Shaping a two-helix binder for a Dyadobacter DUF4412 protein

A methionine lies on a strand of the target, a DUF4412 domain-containing protein from Dyadobacter, surrounded by lysines, acids and aromatic rings. A 64-residue minibinder spreads two helices over this surface. All structures and outcomes here are computed, and no experiment supports the judgments of binding.

Target sequence: MMRYIILALLLIFNKACNGQKKAQMERFDITNFKKKAVKGEHIYITEDKIKVRQWQSSSEVFIQESSGINSTELLYQEFYSDSGFLKLSGKEFHGFSIGLWKEFSRSGMITKEWNEDEGYEFTIEELDVKMKALGVNIRFLQSGVSVMKAKVGRPEYVVTYPVDDNPYEVRKLSIDGITGQTLTEEIVKIRH

Starting binder: SRRILIQLYIQMEQFESTAERILQKLKESLKSSDDEPDFRQFERQFNRLFSKMIRFLLKIIREL

The two are predicted to dock like this:
């Protein structure tokens, strides 16, 4: 009986400590940025083939973008300019926000949290499978390939990709963000 | 070139869609019973969109 109570307390304590440590470990290296920036920007590739782009967006915020080479998925982070502590973190896919986004206080505590996938029961992973079946790779940056969320209303993806036989046309699919059904399909002619 | 025209079409569609989604989120925030809309979040999202537009235009100019 006593052993199980002690183990439960240790597990609860360990969870609380780990959560707080994780939130406080992200820091922007301000000194290195100021030393290495060229025209206000620092861009480099890590040994793990991650492209990193850093700049200062305002007197109060540094921004960092991290992505695999030619990846359509990107980690977006903001940092407090005075401390370098993480202020905001979340991911983008084809330039729109996806997944869980978090804001942090200067002390490293989560102050706001929201999920950009809310309402999209048909996931990006499922969309990737659907588009691969059509021969379209949405995980890789390619000319003429894009994914968008619908402008307003019911959750929808809009996927655009080239038509192999005609260099002046793209195919445009609207796909239900809940069911994954193709709602519309059209050929769009590109004019100069 | 054809590659630039396709890039332009795709990017204009993405900018328009992003702008409309930002405005819709602001509209929904104003209808909420919350005290104040997240004005700084709206400003941040718009500034990010504008920065992407500028970077895209500079990329197109360099390719010409």
């Amino acid at each position: 009986m006593m052993r199980y109570i002690i183990l439960a307390l240790l597990l609860i304590f360990n969870k609380a400590c780990n959560g707080q440590k994780k939130a406080q470990m992200e820091r922007f290296d301000i000194t290195n940025f100021k030393k290495k920036a060229v025209k206000g920007e620092h861009i480099y590739i890590t040994e793990d083939k991650i492209k990193v782009r850093q700049w200062q967006s305002s007197s109060e915020v540094f921004i960092q973008e991290s992505s695999g080479i030619n990846s359509t998925e990107l980690l977006y982070q903001e940092f407090y300019s005075d401390s370098g502590f993480l202020k905001l973190s979340g991911k983008e896919f084809h330039g729109f926000s996806i997944g869980l986004w978090k804001e942090f206080s200067r002390s490293g505590m989560i102050t706001k949290e929201w999920n950009e996938d809310e309402g999209y029961e048909f996931t990006i992973e499922e969309l990737d499978v659907k588009m691969k079946a059509l021969g379209v790779n949405i995980r890789f940056l390619q000319s003429g390939v894009s994914v968008m969320k619908a402008k307003v209303g019911r959750p929808e993806y809009v996927v655009t990709y080239p038509v192999d036989d005609n260099p002046y046309e793209v195919r445009k699919l609207s796909i239900d963000g809940i069911t994954g059904q193709t709602l519309t399909e059209e050929i769009v002619k590109i004019r100069h | 070139s054809r590659r630039i025209l396709i890039q332009l079409y795709i990017q204009m569609e993405q900018f328009e869609s992003t702008a409309e989604r930002i405005l819709q989120k602001l509209k929904e925030s104003l209808k909420s019973s919350d005290d104040e809309p997240d004005f700084r979040q709206f400003e941040r999202q718009f500034n990010r969109l504008f920065s992407k537009m500028i970077r895209f235009l500079l990329k197109i100019i360099r390719e010409l």

Each mutant is compared with the parent, the best design up to that point. Edits always refer to the binder.

1. The edit p.Glu20Arg is predicted to be severely damaging. In the parent, helix 1 lays Glu20 against the target's Lys151, whereas the mutant has no reliable placement. Putting a positive charge beside a lysine plausibly turns attraction into repulsion.

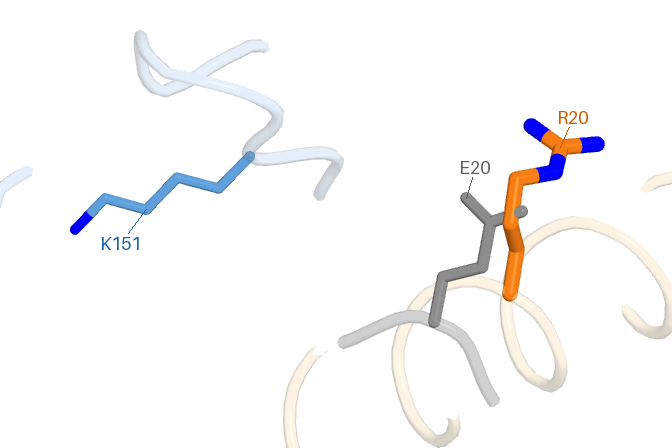
The p.Glu20Arg edit beside Lys151, with the old side chain gray, the new one orange and the target's residues blue. Throughout, dashed lines are the polar contacts of just the one model drawn; the text counts only contacts that most of the models share.

2. With p.Lys52Gln, computed binding goes down sharply. From helix 2, Lys52 forms a salt bridge with the target's Glu92 and a hydrogen bond to its Gly95 backbone. The mutant's position is uncertain, but a shorter, neutral glutamine seems ill suited to both tasks.

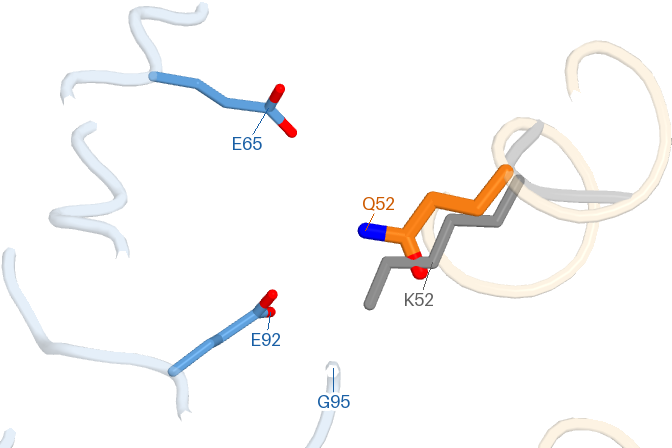
The p.Lys52Gln mutant laid onto the parent's pose, with target Glu65, Glu92 and Gly95.

3. The p.Arg44Gln mutant ranks worse. Arg44, in helix 2, packs against the target's Leu88 and pairs with its Glu78. No dependable arrangement emerges for the mutant, whose glutamine may lack the reach to serve both partners.

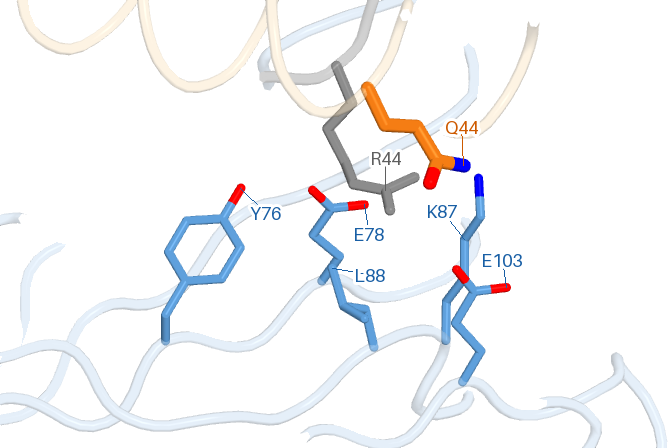
Position 44 in p.Arg44Gln, near target Tyr76, Glu78, Leu88 and Glu103.

4. The edit p.Arg3Ser is predicted to be helpful, and this mutant becomes the parent. Arg3, in the binder's opening loop, only grazes the target's Ser143. Serine instead hydrogen-bonds to the backbone of target Pro167 and rests on Tyr168, which the binder's Arg2 releases. A small polar group apparently lets the chain end settle against this target loop.

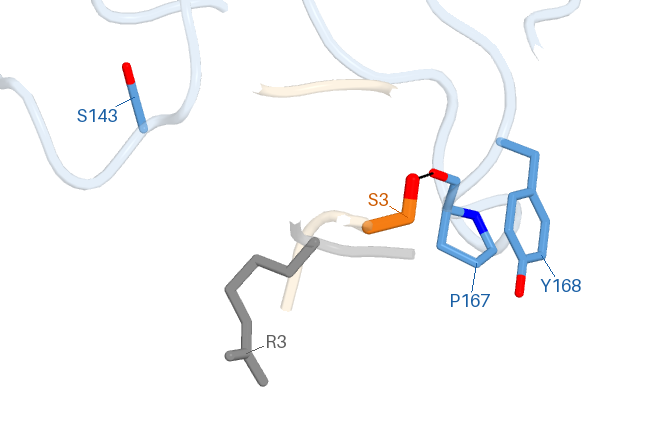
The p.Arg3Ser edit with target Ser143, Pro167 and Tyr168.

5. For p.Arg2Val + p.Ser17Glu + p.Glu63Arg, the mutant ranks far worse. In the parent, Arg2 touches the target's Pro162, Ser17 in helix 1 hydrogen-bonds to the backbone of target Lys149, and Glu63 in helix 2 has no lasting partner. The mutant cannot be placed with confidence, and this result alone cannot apportion the blame.

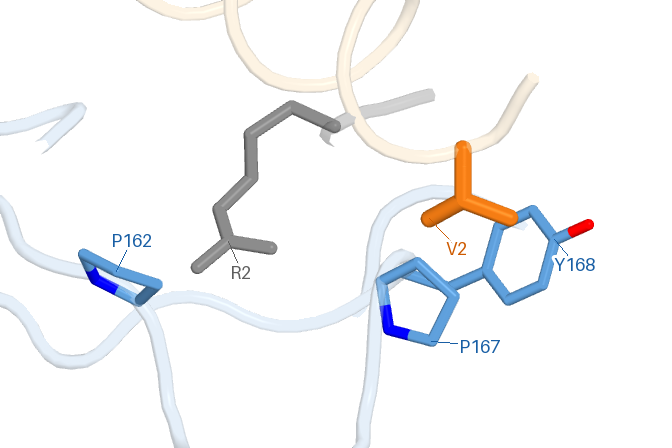
The p.Arg2Val edit, with the mutant laid onto the parent's pose beside target Pro162, Pro167 and Tyr168.

6. On its own, p.Ser17Glu is predicted to be very harmful, enough that it could account for the previous result. Glutamate packs on the target's Met148 but gives up serine's hydrogen bond to the Lys149 backbone. The binder's Tyr9 also loses its hydrogen bond to target Lys172. Despite the lysines nearby, a close backbone contact seems worth more than an added negative charge.

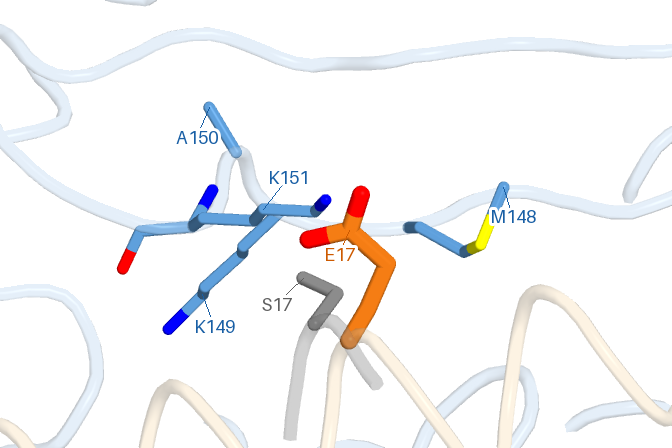
The p.Ser17Glu edit beside target Met148, Lys149, Ala150 and Lys151.

7. Computed binding goes down with p.Ser17Gln, though less steeply than with glutamate. Glutamine lies against the target's Met148 and Lys151, and the same hydrogen bonds from binder positions 17 and 9 disappear. Since a neutral replacement also suffers, length is probably part of the problem, with charge perhaps adding to it.

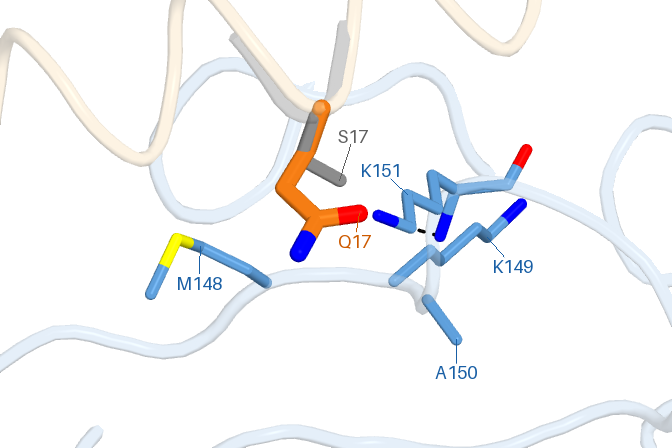
The p.Ser17Gln edit with the target stretch from Met148 to Lys151.

8. The edit p.Asp38Phe is predicted to be highly damaging. Asp38, in the loop joining the binder's helices, forms a salt bridge with the target's Lys112, although it also sits near target Glu103. The mutant finds no convincing fit. Phenylalanine cannot form that bridge, and its bulk may be a further burden.

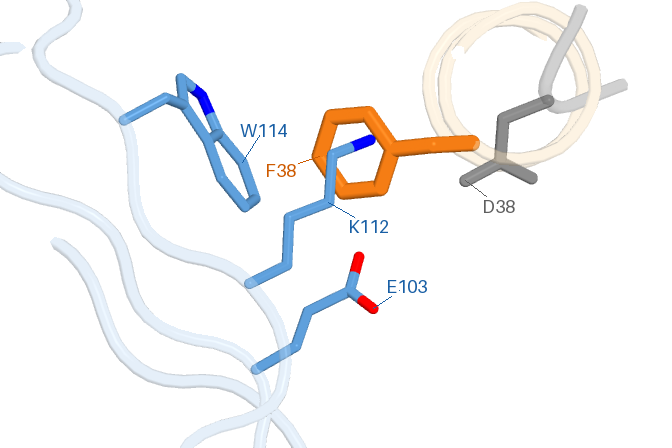
The p.Asp38Phe mutant laid onto the parent's pose, with target Glu103, Lys112 and Trp114.

9. The combination p.Gln14Lys + p.Arg21Glu + p.Arg55Asp is predicted to be tolerated, ranking about level with the parent, which is kept. In helix 1, Lys14 retains glutamine's hydrogen bond to the backbone of target His94 but loses the one to Val147. Glu21 replaces a like-charge encounter with target Lys149 by a salt bridge, yet approaches the target's acidic Glu116. In helix 2, Asp55 pairs with target Arg53 at the expense of a bridge to Glu65. Gains and losses may cancel, though no edit is tested separately.

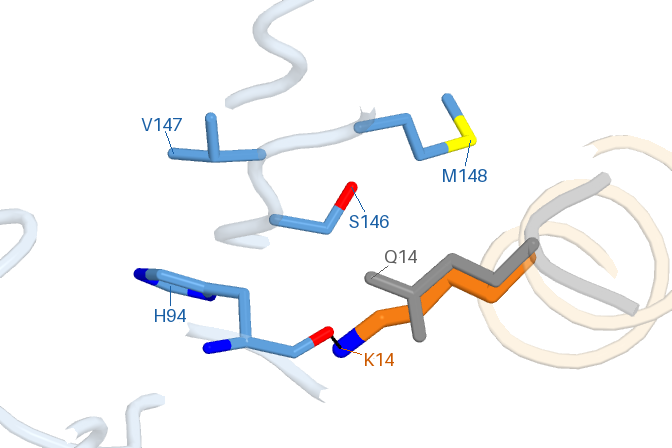
The p.Gln14Lys edit among target His94, Ser146, Val147 and Met148.

10. With p.Arg44Met, the mutant ranks worse. Methionine preserves packing on the target's Leu88 but drops the salt bridge that arginine, in this parent, makes with target Glu103. The binder's Arg48 also loses its bridge to target Glu65. Taken with the glutamine result, this suggests that position 44 needs both reach and a polar group for a neighbouring acid.

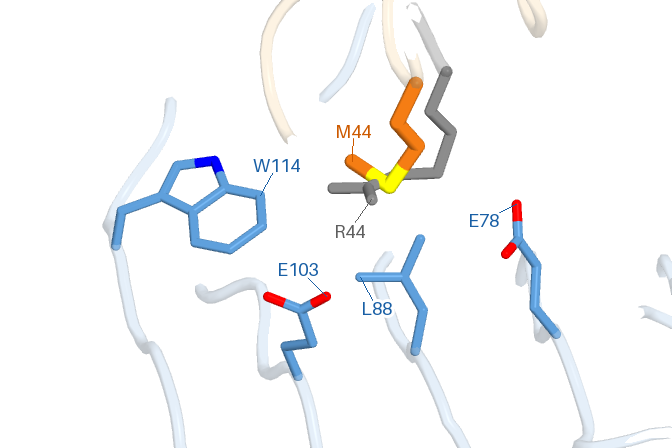
The p.Arg44Met edit with target Glu78, Leu88, Glu103 and Trp114.

11. The edit p.Arg40Lys is predicted to be harmless but brings no clear gain, so the parent stays. Neither side chain at this helix 2 position holds a persistent contact with the target, and the charge is conserved. The binder's Ile6 slips off target Tyr168 and Glu169 without evident cost, so those contacts appear dispensable.

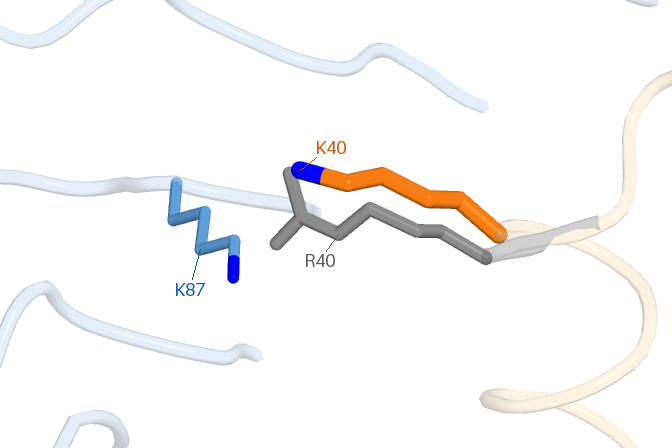
The p.Arg40Lys edit near target Lys87.

12. Computed binding goes down steeply for p.Ile6Gly. Early in helix 1, Ile6 packs against the target's Tyr168, Glu169, Val170 and Ile190, while the mutant's placement is unresolved. Glycine probably leaves the hydrophobic patch at Val170 and Ile190 uncovered, and it may also loosen the helix.

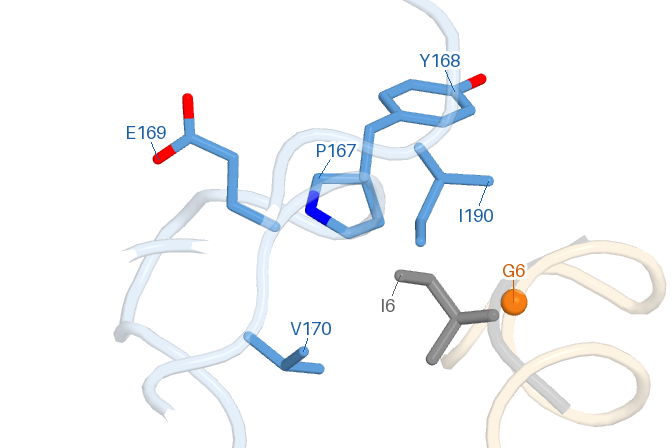
The p.Ile6Gly mutant laid onto the parent's pose, with target Tyr168, Glu169, Val170 and Ile190.

13. The p.Ser3Ile mutant ranks worse. Isoleucine loses the hydrogen bond to the backbone of target Pro167 and merely brushes Ser143, much as the original arginine did. Both larger residues fall behind serine, which points to a need for a compact hydrogen-bonding side chain.

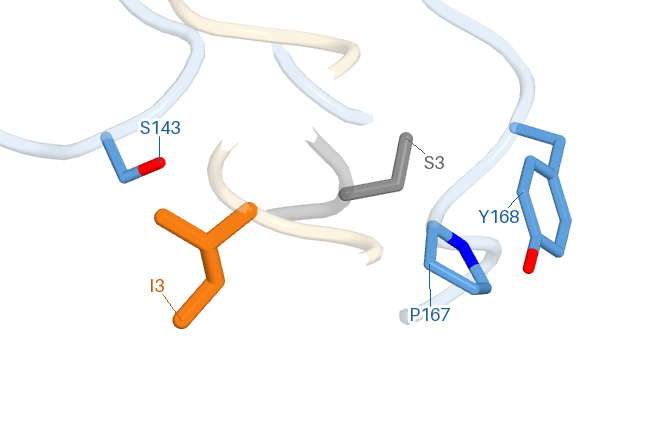
The p.Ser3Ile edit with target Ser143, Pro167 and Tyr168.

14. The edit p.Ile10Gln is predicted to be advantageous and is carried into the parent. Ile10, in helix 1, makes only glancing contact with the target. Glutamine packs on the target's Ser146 and hydrogen-bonds to its Gly144 backbone and to both the backbone and side chain of Thr160. The amide likely satisfies polar groups that a hydrocarbon cannot.

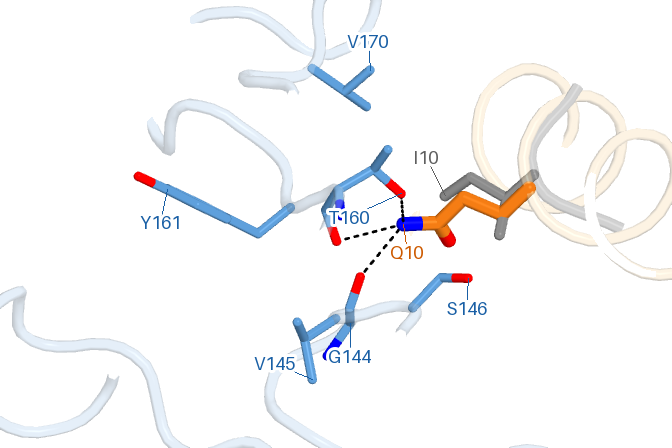
The p.Ile10Gln edit among target Gly144, Ser146, Thr160 and Val170.

15. With p.Leu5Pro + p.Arg44Trp + p.Gln45Arg, computed binding goes up, and the parent takes all three edits. Trp44 gives up arginine's bridge to target Glu103 but packs on Tyr76, Leu88 and Trp101 and hydrogen-bonds to Glu78. Its ring offers the blend of reach and polarity inferred earlier. Next to it, Arg45 bridges to target Glu116, where glutamine had no stable partner. Pro5, at the start of helix 1, keeps leucine's contact with target Tyr168 and loses His192. The gain belongs to the set, since none is tried alone.

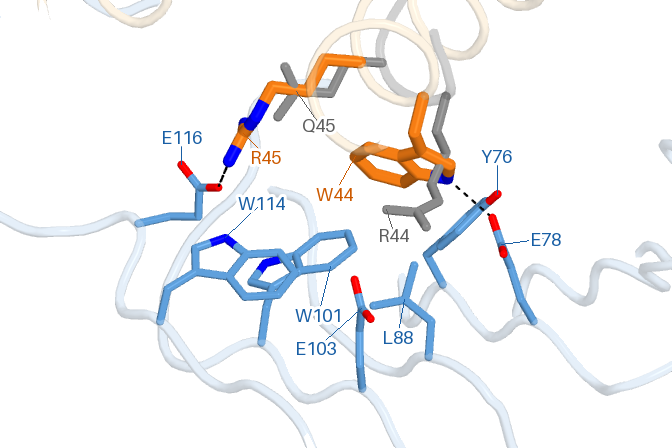
The p.Arg44Trp + p.Gln45Arg edits with target Tyr76, Glu78, Leu88, Trp101 and Glu116.

16. The edit p.Asp38Thr is predicted to be harmful and is not retained. The salt bridge to the target's Lys112 vanishes, and threonine finds no regular contact in its place. Because a small polar residue and a large aromatic one both fall short, the negative charge appears to be what counts.

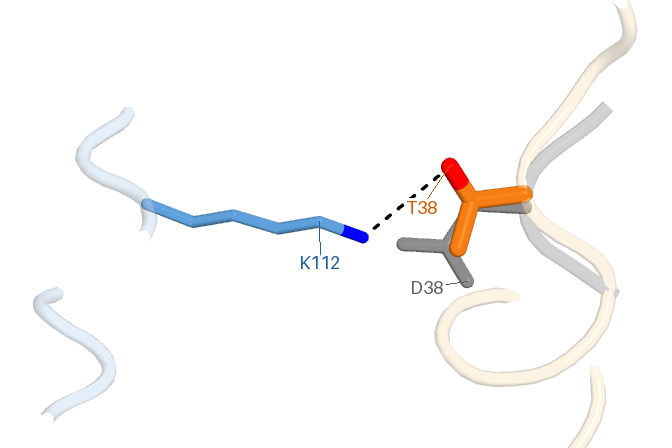
The p.Asp38Thr edit beside target Lys112.

The best design is mutant 15, which differs from the start by p.Arg3Ser + p.Leu5Pro + p.Ile10Gln + p.Arg44Trp + p.Gln45Arg. It ranks far better than the starting binder, and its interface is predicted with confidence.

Final binder: SRSIPIQLYQQMEQFESTAERILQKLKESLKSSDDEPDFRQFEWRFNRLFSKMIRFLLKIIREL

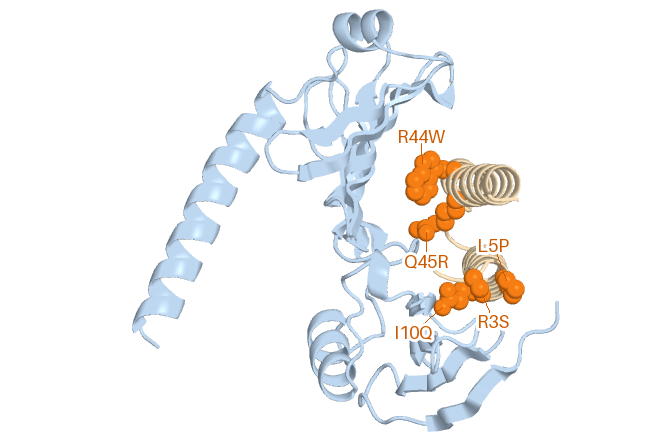
The whole final complex, with the target pale blue, the binder pale orange and side chains that differ from the start as orange spheres.

Along helix 1 and the loop before it, the predictions favor small serines at binder positions 3 and 17, bonding to the target backbone at Pro167 and Lys149. They also favor a hydrophobic side chain at 6 over target Val170 and Ile190, an amide at 10 for target Gly144 and Thr160, and an acid at 20 beside target Lys151.

On the other side, they favor an acid at binder position 38 for target Lys112 and a lysine at 52 for target Glu92 and Gly95. Position 44 appears to need a large side chain that covers target Leu88 while engaging a nearby acid. Tryptophan there and arginine at 45 are supported only as a group with proline at 5. The changes to avoid are enlarging either serine, stripping the side chain from 6, placing a positive charge at 20, removing the charge at 38 or 52, and putting glutamine or methionine at 44.